The target is a DUF1320 domain-containing protein from Planctomycetota.

Target sequence: MAYVSNTDIESLLGETATIELTDDTGAGAVNAEVVTAARIGAEGEANSYFATRYRVPIDTTDEPDVAAVIRSFTLDLAIYRLHSRKPPIPEDIVRRRQEAITWLTNVASGRVRLPSVLALNDDDSSRPPGNPAGPARVMTRDSLEDI

Starting binder sequence: RELVFHEVYELEGDQYDALDDILAELDVPEADRRRIVDRVRRFSEDFEGPGMLNVRRDADGNTFTFVMVEDDGEANVLLIIRHPDGELETRSAQ

This is the structural model for those sequences.
């Protein structure tokens, strides 16, 4: 499940700003591929922090406040990625991105716990919870190069 | 609280060869770098698009979290933990 949509990004920025940040050729229209790339990058970045402690994407079905926080920070990452295409990046966009990274770092470290979301294991090897289609796991030490 | 360092990279296409350079800058030994690069590349072959690599360093070792997100928000995760004794532990999930 995606945390944000392309529409969420475009609505937050507004059409004029979205065109300015994505339309490198002067076509006068939003470049949807560029918006999609920013969204996928932002979600991947957020999930790369979550995945050390949680199944991803985060299931917030019964936690609308958690869903809203994840969406807000993911939007901040996506907006930063779009603005980074046209430097200088506005100071408030840089600040919001840093706040998002700080929060994500705290989630990954366990300093912030997502309510009602089952964490994997705080005192052992970190791994995402098993998904039904996950690859088989073999108990070997790859670093051994077989001893 | 231990110091925790995170650095995030975007990888796509032939940039998986650049992963070796990233790991070398993090002082990962060559044998481990080869195994990590091969594992990430094989994982990426089942999916399309770029991947986001989060490298975490702390007192417990290195954690490499490679995530590929699909257009519908599905996330595909490869987790590699390099323990202080040099042992590599891997997990994957969708």
């Amino acid at each position: 499940m995606a945390y944000v949509s392309n529409t969420d990004i475009e609505s937050l920025l507004g059409e004029t700003a979205t065109i300015e940040l994505t339309d490198d050729t002067g076509a006068g229209a939003v470049n949807a591929e560029v918006v999609t790339a920013a969204r996928i990058g932002a979600e991947g970045e957020a999930n790369s922090y979550f995945a050390t402690r949680y199944r991803v994407p985060i299931d917030t079905t019964d936690e609308p406040d958690v869903a809203a926080v994840i969406r807000s920070f993911t939007l901040d990452l996506a907006i930063y990625r779009l603005h980074s295409r046209k430097p200088p990046i506005p100071e408030d966009i840089v600040r919001r991105r840093q706040e998002a990274i700080t929060w994500l770092t705290n989630v990954a470290s366990g300093r912030v716990r997502l309510p009602s979301v089952l964490a994997l294991n705080d005192d052992d090897s970190s791994r995402p919870p098993g998904n039904p289609a996950g690859p088989a796991r073999v108990m070997t030490r790859d670093s051994l190069e077989d001893i | 609280r231990e110091l925790v360092f995170h650095e995030v990279y975007e990888l796509e296409g032939d940039q998986y060869d650049a992963l070796d350079d990233i790991l070398a800058e993090l002082d990962v030994p060559e044998a481990d770098r080869r195994r990590i690069v091969d594992r990430v590349r094989r994982f990426s072959e089942d999916f399309e698009g770029p991947g986001m690599l989060n490298v975490r360093r702390d007192a417990d070792g290195n954690t490499f979290t490679f995530v590929m997100v699909e257009d519908d928000g599905e996330a595909n995760v490869l987790l590699i933990i390099r323990h202080p004794d040099g042992e590599l532990e891997t997990r994957s999930a969708q």

All structures and outcomes here are computed predictions, not experimental measurements.

## Variant 1: R39L/M52Y/N54F

On the binder's second strand, Met52 rests against target Gly44 and Glu45, and Asn54 hydrogen-bonds to target Ser48. The binder's helical Arg39 has no lasting contact. In the R39L/M52Y/N54F variant, the predicted interaction is greatly weakened.

The binder docks differently, with Tyr52 against target Ile40 and Gly41, hydrogen-bonded to the latter's backbone. Phe54 meets Glu45 and Ser48 but cannot hydrogen-bond through its side chain. Two rings may be too bulky here, though neither is tested separately.

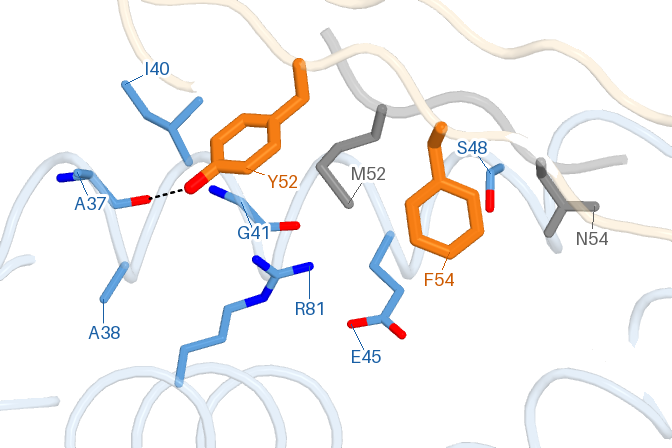
M52Y and N54F near target Ile40, Gly41, Glu45 and Ser48, with old side chains gray, new ones orange and target residues blue. The close-ups each come from a single predicted structure, whose polar contacts are dashed; the discussion ignores those that don't recur across predictions.

## Variant 2: R35Y/D71L/A93I

Binder loop residue Asp71 forms a salt bridge and a backbone hydrogen bond with target Arg39, while Arg35 and Ala93 make no consistent contact. This variant is predicted to associate far less readily than the baseline.

The binder takes a different position, with Ile93 grazing target Arg55 and Leu71 out of contact. Losing the charge pair is a plausible cause, though the other replacements may contribute.

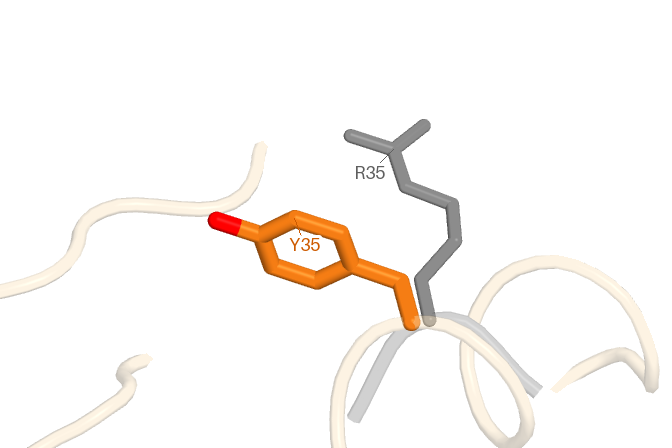
R35Y, with the old binder laid onto the new pose and no target residue close enough to draw.

## Variant 3: L79Q

Leu79, on the binder's fourth strand, only brushes target Thr52. With L79Q in place, the target is engaged about as well as by the baseline in the model.

Gln79 makes no lasting contact. Binder Val69 gains target Gly44, while binder Arg56 loses its hydrogen bond to the target's Ala108 backbone. These changes may offset each other, and the starting design remains the baseline.

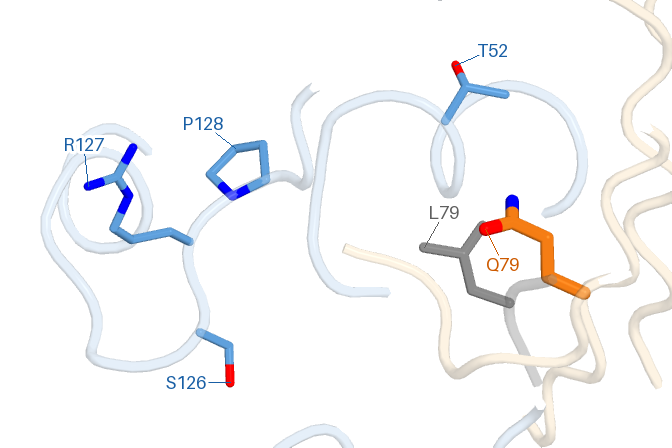
L79Q near target Thr52, Ser126, Arg127 and Pro128.

## Variant 4: M52F

Binder Met52 lies against Gly44 and Glu45 of a target helix. In the M52F variant, the computed interaction is weakened.

Phe52 keeps Gly44 but trades Glu45 for Ile40 and Gly41. The binder moves, adding contacts through His6 and Val8 but losing the Arg56 hydrogen bond. As with tyrosine, a rigid ring probably fits this glycine-lined surface less well than flexible methionine.

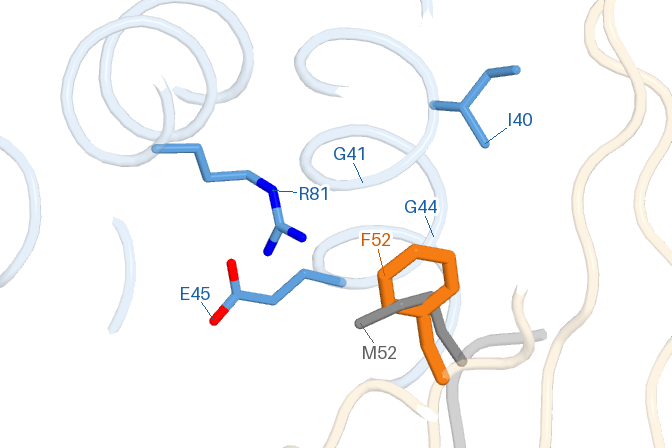
M52F near target Ile40, Gly41, Gly44, Glu45 and Arg81.

## Variant 5: E74L

Glu74, on the binder's fourth strand, makes only marginal contact with target Met1. The E74L variant is expected to associate much less readily than the baseline.

No reliable bound arrangement emerges, and the small original contact does not explain so large an effect.

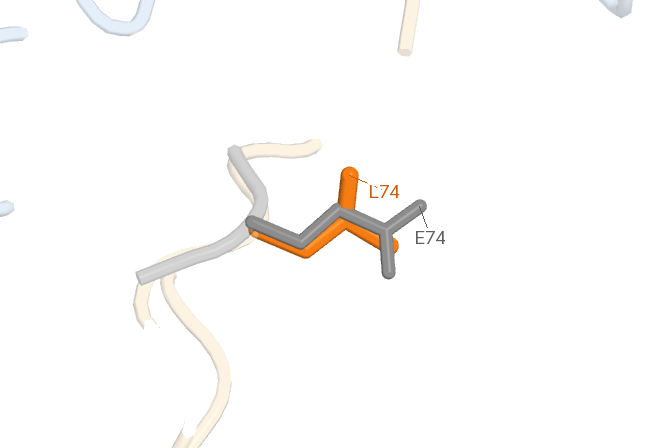
E74L laid onto the earlier design's pose, with no target residue close enough to draw.

## Variant 6: E10R/T65W/V67I

Binder Glu10, on the first strand, forms a salt bridge with target Arg81. On the third, Thr65 meets target Ser48, and Val67 meets Asn47 and Ser48. With E10R/T65W/V67I in place, predicted engagement is far worse than for the baseline.

The model cannot place the binder with confidence. Arg10 could repel Arg81, and the larger side chains could crowd Ser48, but these effects cannot be separated.

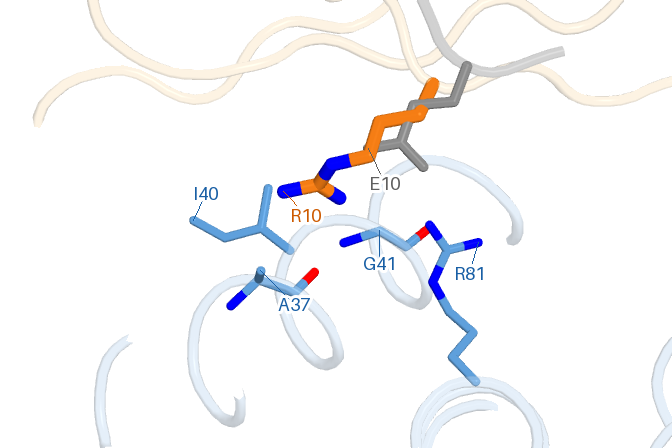
E10R laid onto the earlier design's pose, near target Ala37, Ile40, Gly41 and Arg81.

## Variant 7: D72G/E87K/E89Y

Binder loop residue Asp72 skims target Met1 and Ala2, while Glu87 and Glu89 on the fifth strand have no stable contact. In this variant, the modelled interaction is weakened.

Gly72 keeps the faint contacts, and Tyr89 grazes the target's tail from Arg137 to Thr140. Binder Val8, Arg39 and Val69 also gain contacts, so the contacts do not explain the decline.

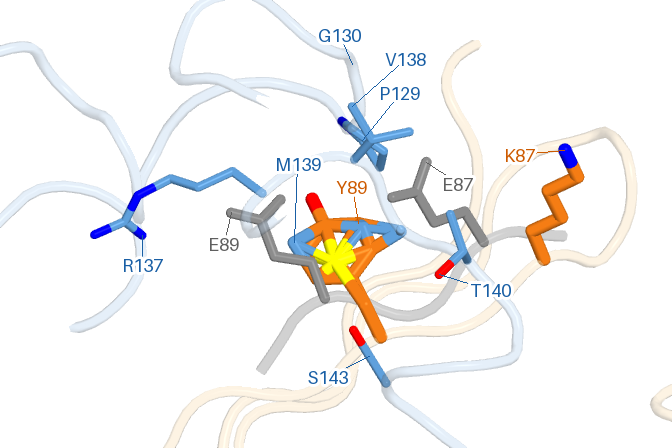
E89Y and E87K near target Pro129, Gly130, Arg137 to Thr140 and Ser143.

## Variant 8: L3I/V69Q/E74T

Val69, on the binder's third strand, rests against target Glu43. Binder Glu74 grazes target Met1, and Leu3, in the opening loop, has no regular partner. This variant is predicted to associate far more readily and becomes the baseline.

Gln69 lies along target Ile40, Glu43 and Gly44 and hydrogen-bonds to Asn47. Binder Asp71 gains Ile40, and binder Ala75 gains Asn47. Ile3 and Thr74 add no contacts, so glutamine's reach and polar tip are the likeliest explanation, although all three replacements arrive together.

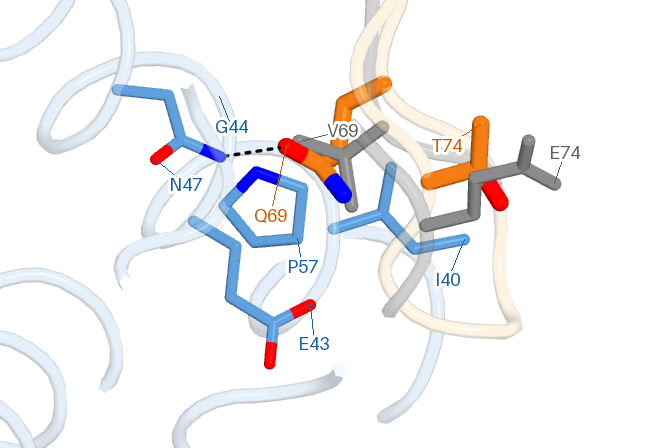
V69Q and E74T near target Ile40, Glu43, Gly44, Asn47 and Pro57.

## Variant 9: Q69N

Binder Gln69 spans target Ile40, Glu43 and Gly44 and hydrogen-bonds to Asn47. With Q69N in place, the target is engaged far worse than by the baseline in the model.

Asn69, one methylene shorter, keeps the hydrogen bond but no longer reaches Ile40, and binder Ala75 loses Asn47. An amide alone seems insufficient, and length probably matters too.

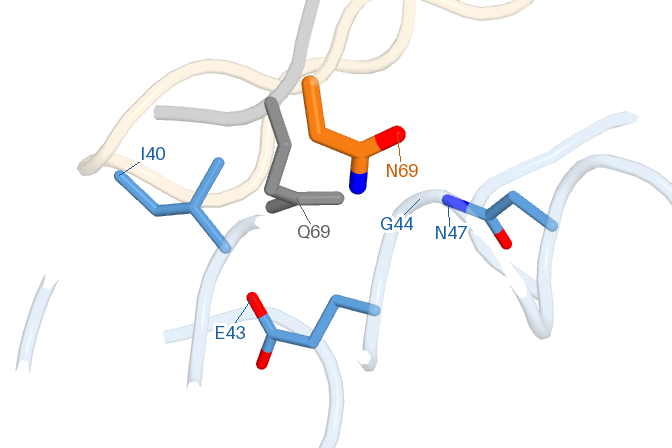
Q69N near target Ile40, Glu43, Gly44 and Asn47.

## Variant 10: E10S

Binder Glu10 pairs with the positive charge of target Arg81. In the E10S variant, the predicted interaction is weakened.

Short, neutral Ser10 has no lasting partner. Binder Val8 also loses target Tyr49, and Met52 loses target Glu45, suggesting that the salt bridge helps seat its neighbors.

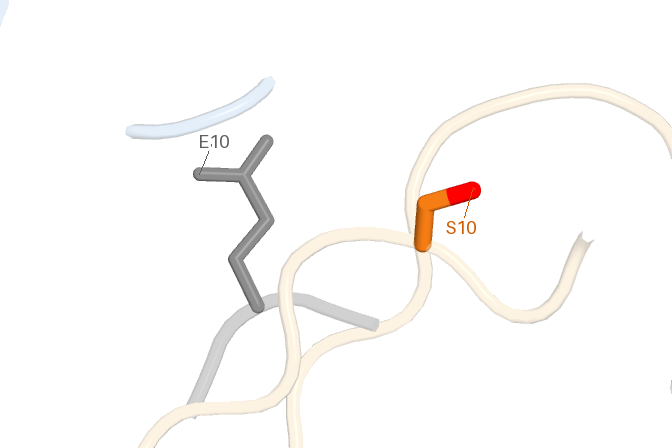
E10S, with the old binder laid onto the new pose and no target residue close enough to draw.

## Variant 11: D85P/E89V/T90V

On the binder's fifth strand, Glu89 brushes target Met139 and Arg141, and Thr90 brushes Met139, Asp142 and Leu144. Loop residue Asp85 has no steady partner. This variant is expected to associate much less readily than the baseline.

Of these contacts, only a faint one between Val90 and Met139 survives. Such small losses hardly explain the result, though proline might strain the binder's loop.

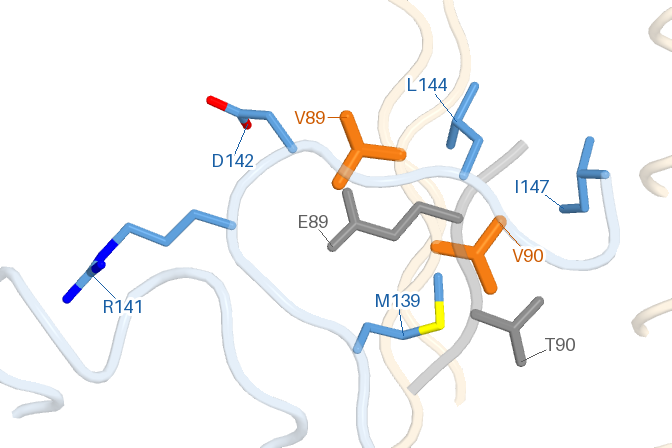
E89V and T90V near target Met139, Arg141, Asp142, Leu144 and Ile147.

## Variant 12: H6I

His6, on the binder's first strand, sits against target Tyr49 and Thr105. With H6I in place, predicted engagement is better, and this variant becomes the baseline.

Ile6 keeps only Tyr49, but binder Ile3 now reaches target Ser109, and Asn54 adds a hydrogen bond to the target's Ser48 backbone. Isoleucine is nonpolar and favors strands, so it may sit better on the tyrosine ring and let the sheet settle.

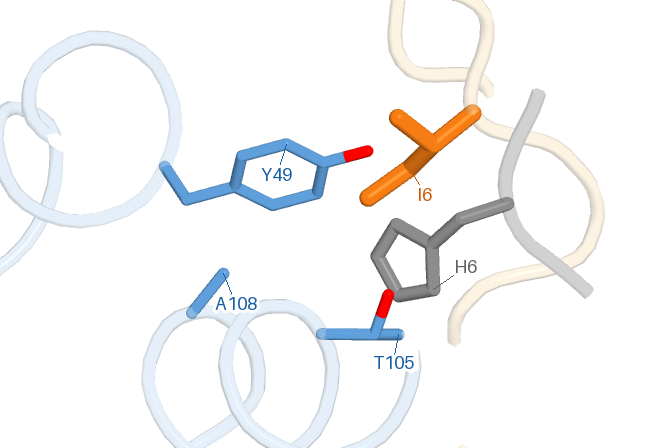
H6I near target Tyr49, Thr105 and Ala108.

## Variant 13: D60Y/T74L/R91Y

Binder Thr74 lightly touches target Pro57, while Asp60 in a loop and Arg91 on the fifth strand make no consistent contact. In this variant, the computed interaction is greatly weakened.

The binder docks differently, and of the new residues only Tyr91 finds a partner, target Gly130. Leu74 again accompanies a large decline, but its share here is unknown.

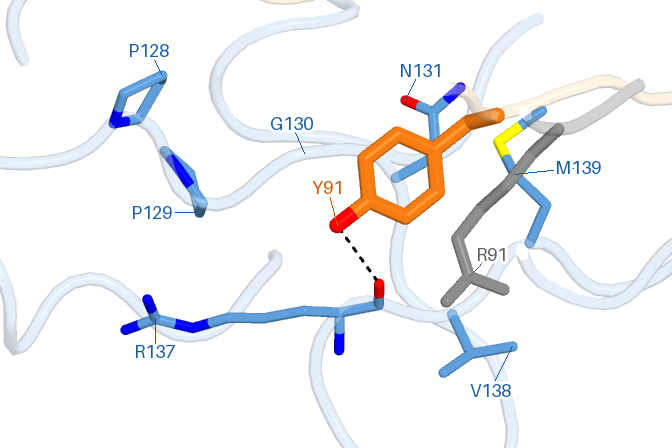
R91Y near target Pro128 to Asn131 and Arg137 to Met139.

## Variant 14: L79Q

In the current baseline, binder Leu79 still just grazes target Thr52. The L79Q variant is predicted to associate far less readily.

Gln79 keeps that faint contact, but the binder moves. Its Ile3, Ile6 and Val8 lose target Ser109, Tyr49 and Glu45 respectively, while Val4 meets Tyr49 and Met52 gains Ala37 and Ile40. The same replacement was neutral earlier, so its effect apparently depends on the rest of the design.

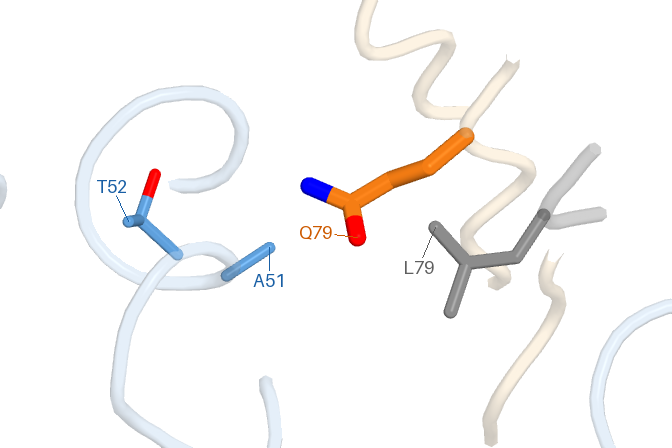
L79Q near target Ala51 and Thr52.

## Variant 15: M52F/D71E/T90V

Binder Met52 lies on target Gly44 and Glu45, Asp71 pairs with target Arg39 and touches Ile40, and Thr90 has no lasting contact. With M52F/D71E/T90V in place, modelled engagement is far worse than for the baseline.

Glu71 keeps its partners and adds target Thr36, Val90 meets Leu144, and Phe52 moves to Ile40, Gly41 and Arg81. Binder Gln69 gains a hydrogen bond to the Gly44 backbone, but Ile3, Ile6 and Val8 suffer the same losses as with L79Q. Phe52 is a suspect, given its earlier result alone.

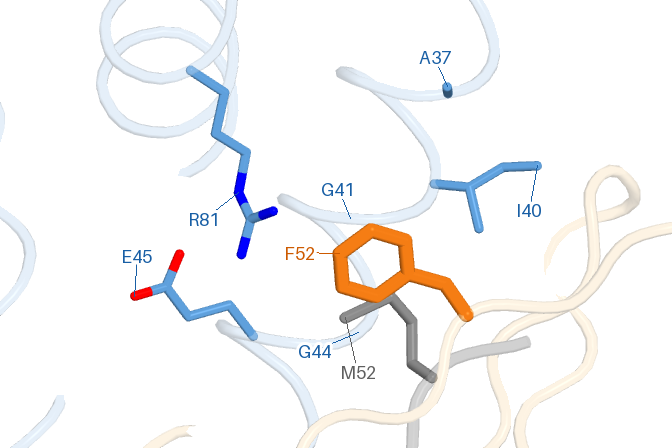
M52F near target Ala37, Ile40, Gly41, Gly44, Glu45 and Arg81.

## Variant 16: D21R

Asp21, in the binder's first helix, has no regular contact with the target. In the D21R variant, the predicted interaction is greatly weakened.

Arg21 has no partner either, yet the same three contacts of Ile3, Ile6 and Val8 disappear. Ile3 moves to target Tyr49, and Met52 gains Ala37 and Ile40. No direct contact explains this, though the charge reversal may act indirectly.

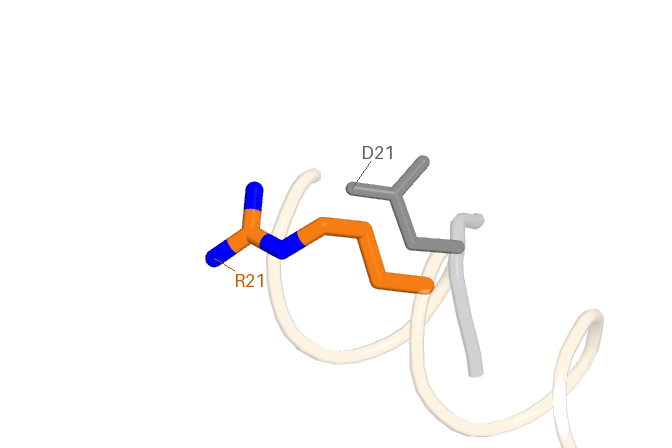
D21R, with the old binder laid onto the new pose and no target residue close enough to draw.

## What the predictions favor

The best design is variant 12, carrying L3I/H6I/V69Q/E74T. It is predicted to bind far better than the start, with a confidently modelled interface.

Final sequence: REIVFIEVYELEGDQYDALDDILAELDVPEADRRRIVDRVRRFSEDFEGPGMLNVRRDADGNTFTFVMQEDDGTANVLLIIRHPDGELETRSAQ

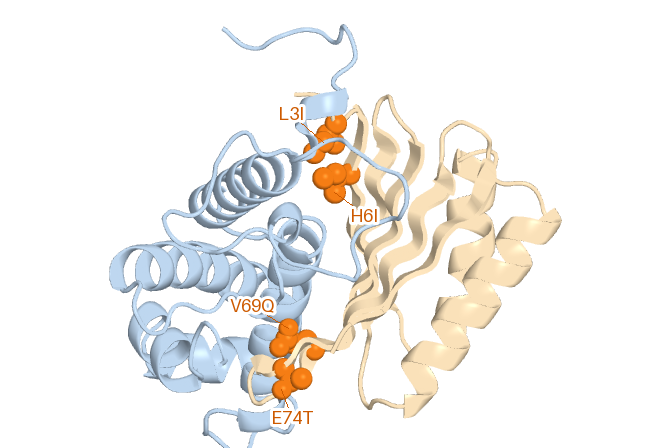
The whole final complex, with the target pale blue, the binder pale orange and side chains that differ from the start as orange spheres.

The predictions favor a binder sheet laid along the target helix from Arg39 to Tyr49. Binder position 69 suits glutamine, long enough to reach target Ile40 while hydrogen-bonding to Asn47. Position 6 suits a nonpolar side chain against target Tyr49, and position 52 suits flexible methionine over Gly44 and Glu45. Acidic residues at binder positions 10 and 71 pair with target Arg81 and Arg39, with clearer evidence for Glu10.

Binder Asn54 and Arg56 supply hydrogen bonds to target Ser48 and Ala108, while Ile3, Val8, Thr65, Val67, Ala75 and Val77 complete the surface with compact side chains, though none is tested alone.

The predictions disfavor aromatic rings at binder position 52, a shorter amide at 69, loss of the acid at 10, leucine at 74 and, in the final design, glutamine at 79 or arginine at 21. Light contacts with the target's tail bring no evident benefit, and positions away from the interface cannot be assumed free to change.